# Swapping side chains on a minibinder for a heptose bisphosphate phosphatase

How can a small helical protein grip a surface made mostly of loops? This site on D,D-heptose 1,7-bisphosphate phosphatase from Nostocaceae mixes aromatic rings, aliphatic side chains, charges and exposed backbone. Covering the oily parts releases water, but each polar group buried along with them needs a new partner.

The target sequence is: MPAIFLDKDGTLIENVPNNVYPQLIEIKIGAIEGLQILSKAGYKLIVITNQSGVARDYFPESALAGVEARLNEILEKADLSLDGFYYCPHHPNGVISEYAIACECRKPKPGLILRAASEQNIDLPNSWFIGDNLSDVKAGHSAGCKTILIDQGNQSQPEMSRLGVADYILVNLSIAAQVICKHSGSNF

The binder has 67 residues and starts as: MKYEDITDEHIEKGLELFKDLLGDLTEKEKKQIVVNFIYQQGGLSSDKEAMKKAFKKFKKQYLERQQ

Every structure here, and every gain, loss or lack of effect, is estimated by computation rather than measured. Each step makes one or more swaps in the current lead, the best design so far, and is judged against it.

## I to Y at position 6

What happens when an aromatic ring replaces this loop isoleucine? The design ranks far worse. Binder I6 only grazes target Y21, yet with tyrosine the binder cannot be placed reliably. So slight a contact does not explain the loss, and the starting design remains the current lead.

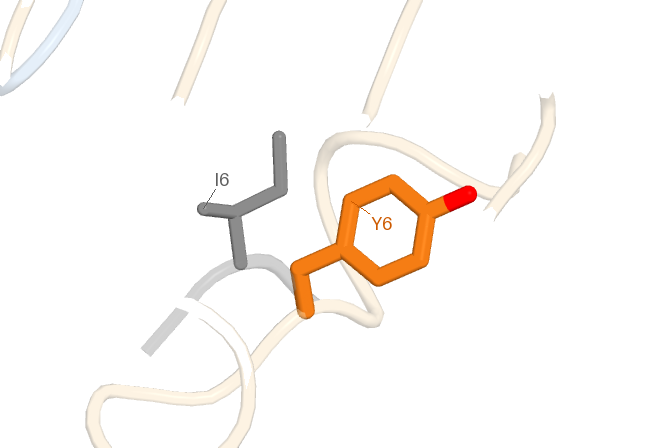
I to Y at position 6, with the old side chain gray and the new one orange; target residues, blue in close-ups, are too distant to be drawn here. Only one of the repeated predictions is pictured each time, with dashes for its possible hydrogen bonds; some don't hold up in repeat predictions, and the text doesn't count them.

## N to L at position 36

Can leucine stand in for a similarly sized amide in helix 2? Predicted binding is greatly reduced. Binder N36 hydrogen-bonds to the backbone of target N18 and rests against target Y58. The variant has no dependable pose, plausibly because leucine cannot satisfy that backbone group. N36 stays.

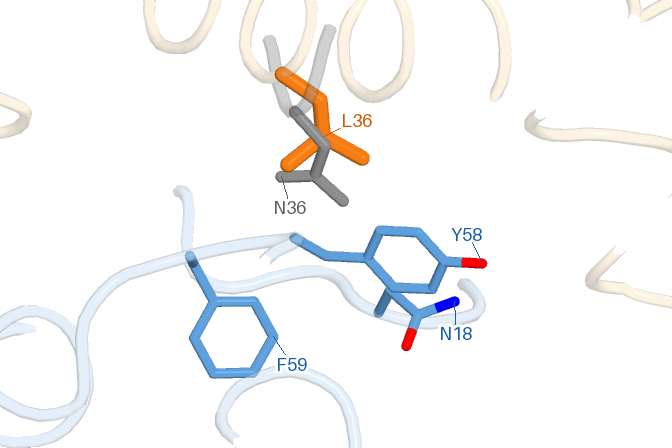
N to L at position 36, with target N18, Y58 and F59.

## Q to N at position 40

What if this helix 2 amide is shortened by one carbon? The swap is computed to be favorable and enters the current lead. Both amides hydrogen-bond to the backbone of target D57, so the explanation may lie elsewhere. Binder K31 gains contact with target Y21, and binder R65 no longer crowds the like charge of target R56, although binder Q66 leaves target P17.

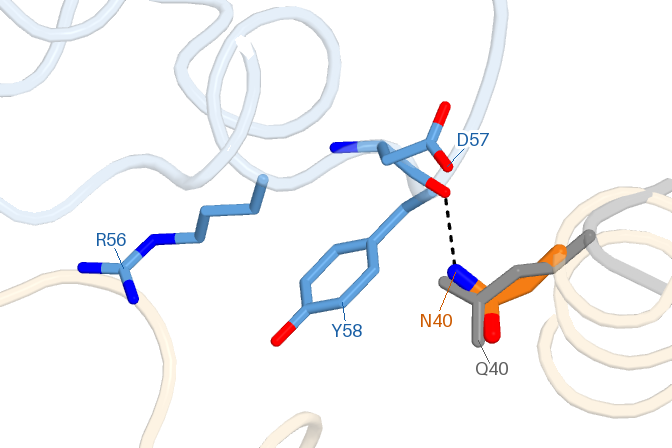
Q to N at position 40, with target R56, D57 and Y58.

## N to Q at position 40, Q to D at position 61, Y to H at position 62

How does restoring glutamine fare alongside two swaps in helix 3? The combination ranks better and becomes the current lead. Position 40 keeps its bond to target D57, and the backbone at 61 keeps its bond to target Y58.

Binder H62 loses tyrosine's hydrogen bond to the backbone of target P17 but still touches P17, N18 and Y58, and its own backbone bonds to the latter two. Binder L63 also reaches target P17. No single swap can be given the credit.

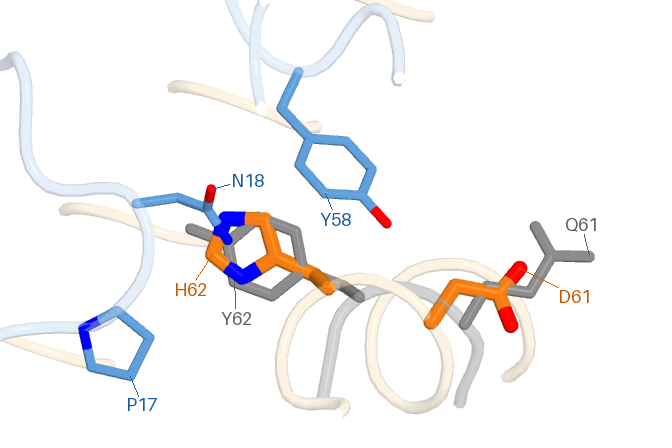
Y to H at position 62 and Q to D at position 61, with target P17, N18 and Y58.

## K to L at position 28, H to Y at position 62

What follows when a helix 2 lysine becomes leucine and tyrosine returns at 62? The result is expected to be a stronger binder, and both swaps carry forward. Binder L28 gives up lysine's salt bridge to target E26 and its bond to the backbone of target L24, but lies against V16, L24 and E26. Binder Y62 again bonds to the backbone of target P17.

Among other shifts, the backbone of binder I6 bonds to target Y21, and binder R65 again nears target R56. Leucine may suit the aliphatic patch, though this step does not separate the two swaps.

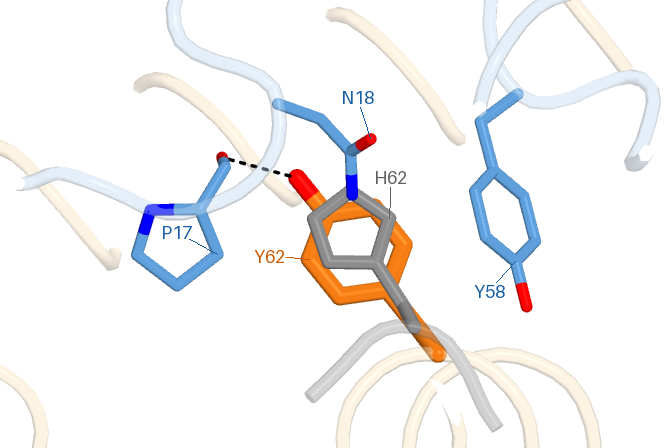
H to Y at position 62, with target P17, N18 and Y58.

## Q to V at position 66

Does valine near the end of helix 3 make a difference? Predicted binding is essentially unchanged, and the current lead keeps Q66. Either side chain touches target P17, which suggests that this contact needs no amide. Binder Q32 loses its bond to the backbone of target N18 without evident net cost.

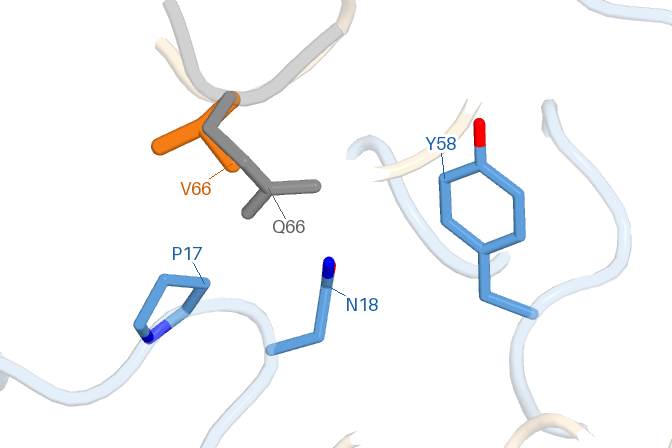
Q to V at position 66, with target P17, N18 and Y58.

## K to E at position 31

What does reversing this helix 2 charge do? The design ranks worse, so K31 stays. The lysine lies against target L24, whereas glutamate contacts target Y21 and hydrogen-bonds to it. Meanwhile binder Y3 loses target V20, Y21 and A63, which may outweigh the new contacts along helix 2.

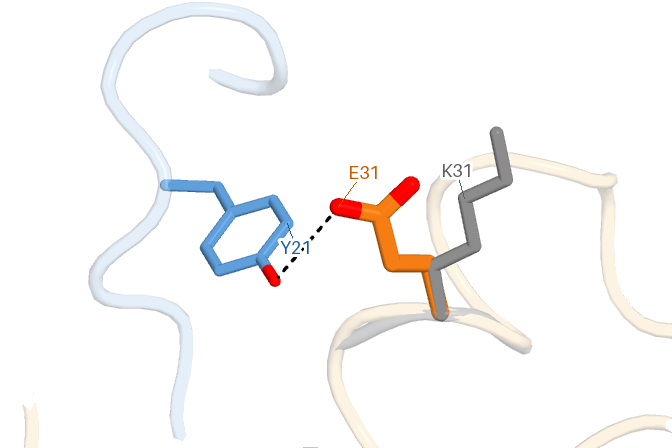
K to E at position 31, with target Y21 and the old binder laid onto the new pose.

## I to F at position 6, Y to L at position 39

Can the binder add a ring in its loop and give one up in helix 2? The pair is computed to be strongly unfavorable and is dropped. In the current lead, the backbone of I6 bonds to target Y21, and binder Y39 covers target Y58, F59 and P60. The variant yields no trustworthy complex, and either swap could be responsible.

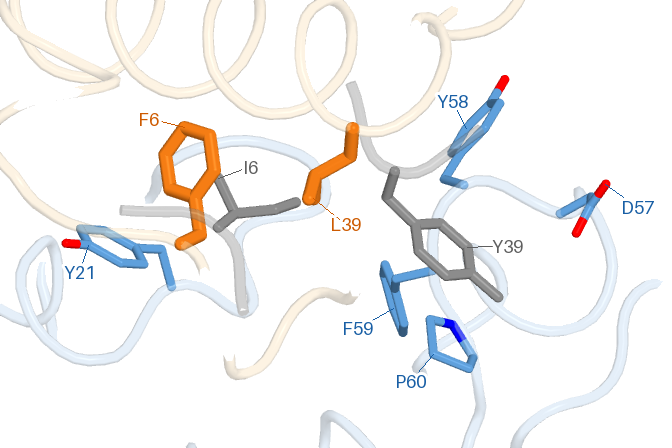
Y to L at position 39 and I to F at position 6, with target Y21, Y58, F59 and P60.

## K to M at position 31, Q to T at position 32, Y to I at position 39

How does helix 2 respond to methionine, threonine and isoleucine together? Predicted binding falls sharply, and none is kept. The variant's placement is uncertain, leaving only the old contacts as clues. Binder Q32 hydrogen-bonds to target N19 and the backbone of target N18, V20 and Y21, a network that threonine is probably too short to span. Binder K31's contact with target L24 and the ring of binder Y39 are also at stake, so the cause is unresolved.

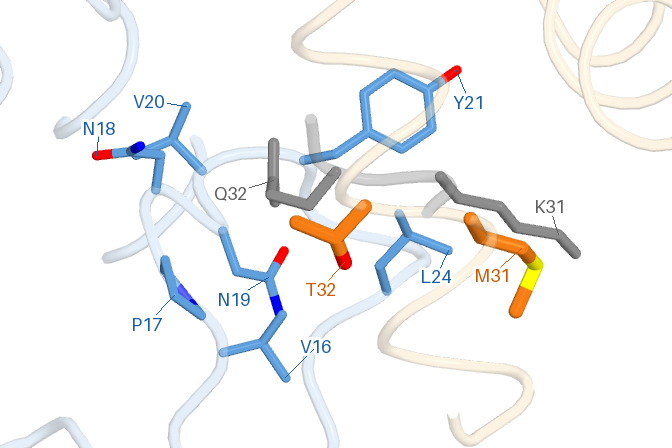
Q to T at position 32 and K to M at position 31, with target V16 through Y21 and L24.

## L to A at position 28

What if this leucine is trimmed to a methyl group? The variant is expected to be a much weaker binder, and L28 stays. Alanine still touches target V16 but no longer reaches L24 or E26, and the binder's loop loses contacts with target Y21. This patch appears to need a side chain long enough to cover it.

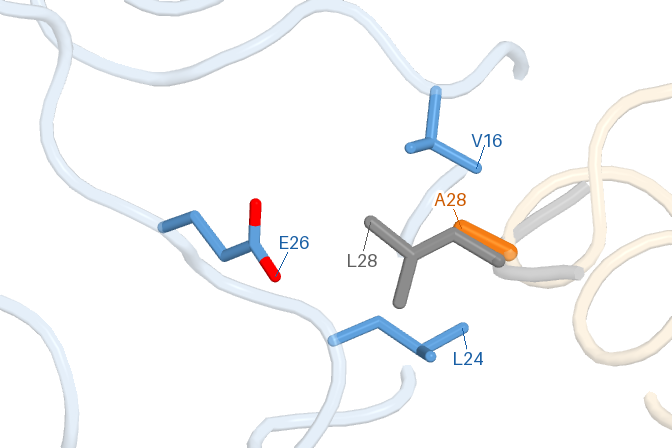
L to A at position 28, with target V16, L24 and E26.

## I to R at position 11

How does arginine fare in helix 1? It ranks far worse and is set aside. Binder I11 sits against target Y21, which arginine only brushes, and binder Q32 loses its bond to target N19. A compact hydrocarbon probably fits beside this ring better than a long, charged chain.

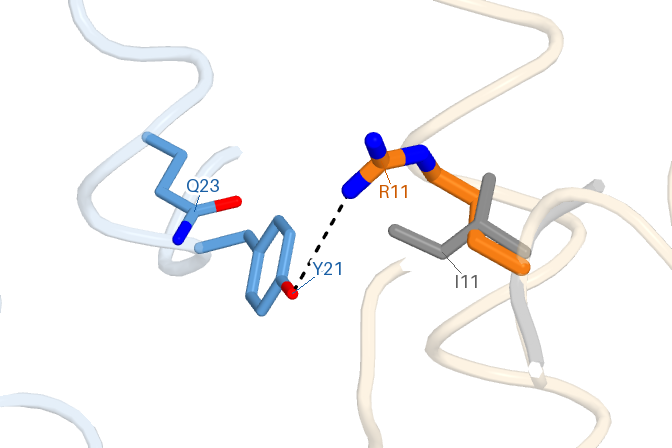
I to R at position 11, with target Y21 and Q23.

## I to A at position 6

What about a smaller residue in the loop? Predicted binding is heavily reduced, so I6 remains. No reliable bound arrangement emerges, although alanine could in principle make the same backbone bond to target Y21. Since tyrosine also fares poorly, isoleucine's shape may help organize the binder itself.

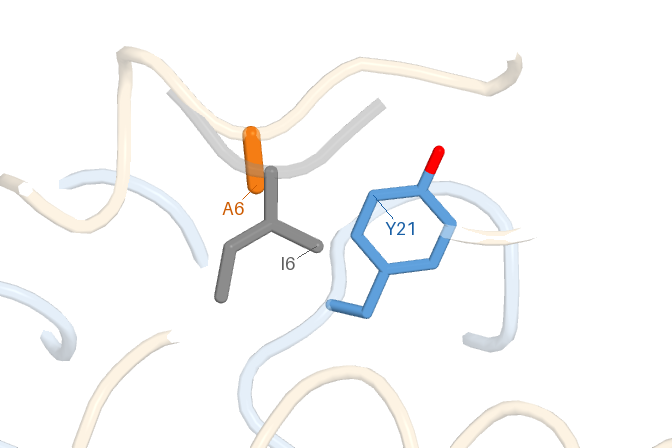
I to A at position 6, with target Y21.

## D to E at position 61

Does lengthening this helix 3 acid matter? The swap is computed to be about neutral, and D61 stays. Its backbone bond to target Y58 gives way to a glancing contact, suggesting that little depends on that bond.

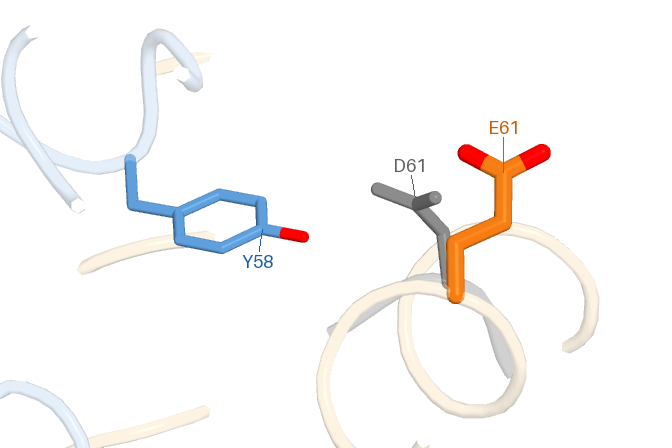
D to E at position 61, with target Y58.

## Y to T at position 39

Can threonine, which also carries a hydroxyl, take tyrosine's place? The design ranks far worse, and Y39 is retained. The binder's ring spreads over target Y58, F59 and P60, and with threonine no convincing pose is found. The broad aromatic surface is probably what this patch needs.

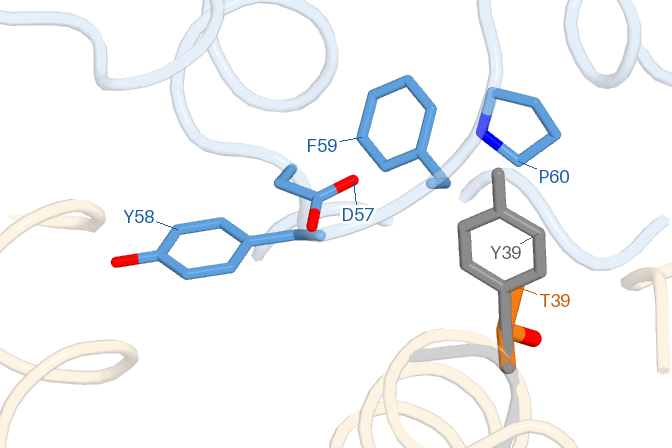
Y to T at position 39, with target D57, Y58, F59 and P60 and the variant laid onto the earlier design's pose.

## R to D at position 65

What does a charge reversal do in helix 3? Predicted binding is improved, and the variant becomes the current lead. Binder R65 holds a positive charge beside target R56, whereas D65 forms a salt bridge with it and a hydrogen bond to target Y58. The backbone of binder Y62 also bonds to that tyrosine. Turning repulsion into attraction is the likely benefit.

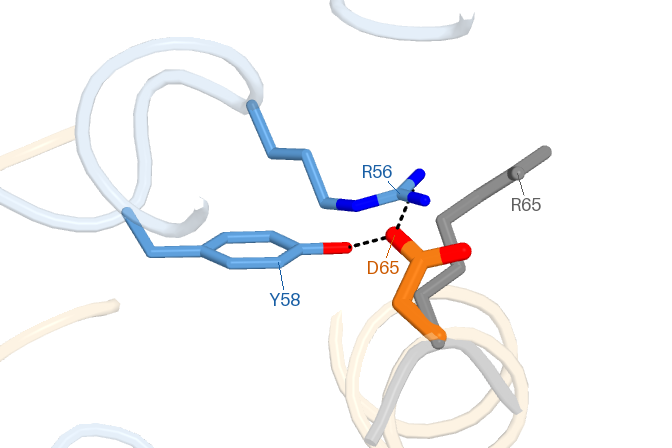
R to D at position 65, with target R56 and Y58.

## The design and its interface

The best design overall ranks far better than the start. It carries K to L at position 28, Q to D at position 61 and R to D at position 65.

Its sequence is: MKYEDITDEHIEKGLELFKDLLGDLTELEKKQIVVNFIYQQGGLSSDKEAMKKAFKKFKKDYLEDQQ

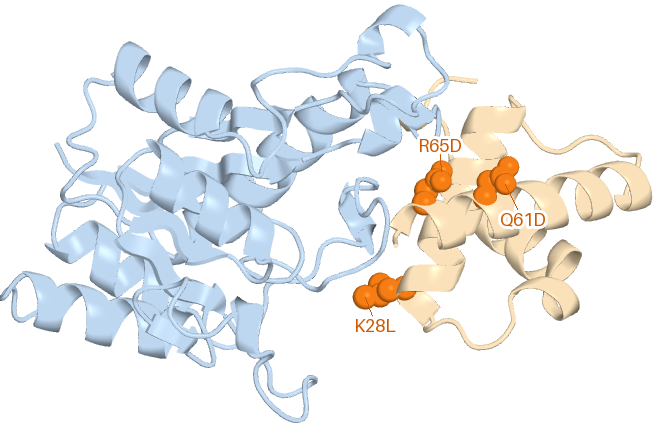
The whole final complex, with the target pale blue, the binder pale orange and side chains that differ from the start as orange spheres.

The predictions favor a binder that covers the target's nonpolar patches: leucine at 28 over target V16 and L24, isoleucine at 11 against target Y21, and tyrosine at 39 across target Y58, F59 and P60. They also favor an amide at 36 to meet the target's backbone and an acid at 65 facing target R56. Binder Y3, Q32 and Y62 make extensive modelled contacts, though none is tested alone.

Position 40 accepts either amide, with asparagine ahead in the one direct comparison, while 61 takes either acid and 66 takes glutamine or valine. The predictions argue against replacing binder I6, shrinking 28 or 39, removing the amide at 36, and placing arginine at 11 or glutamate at 31.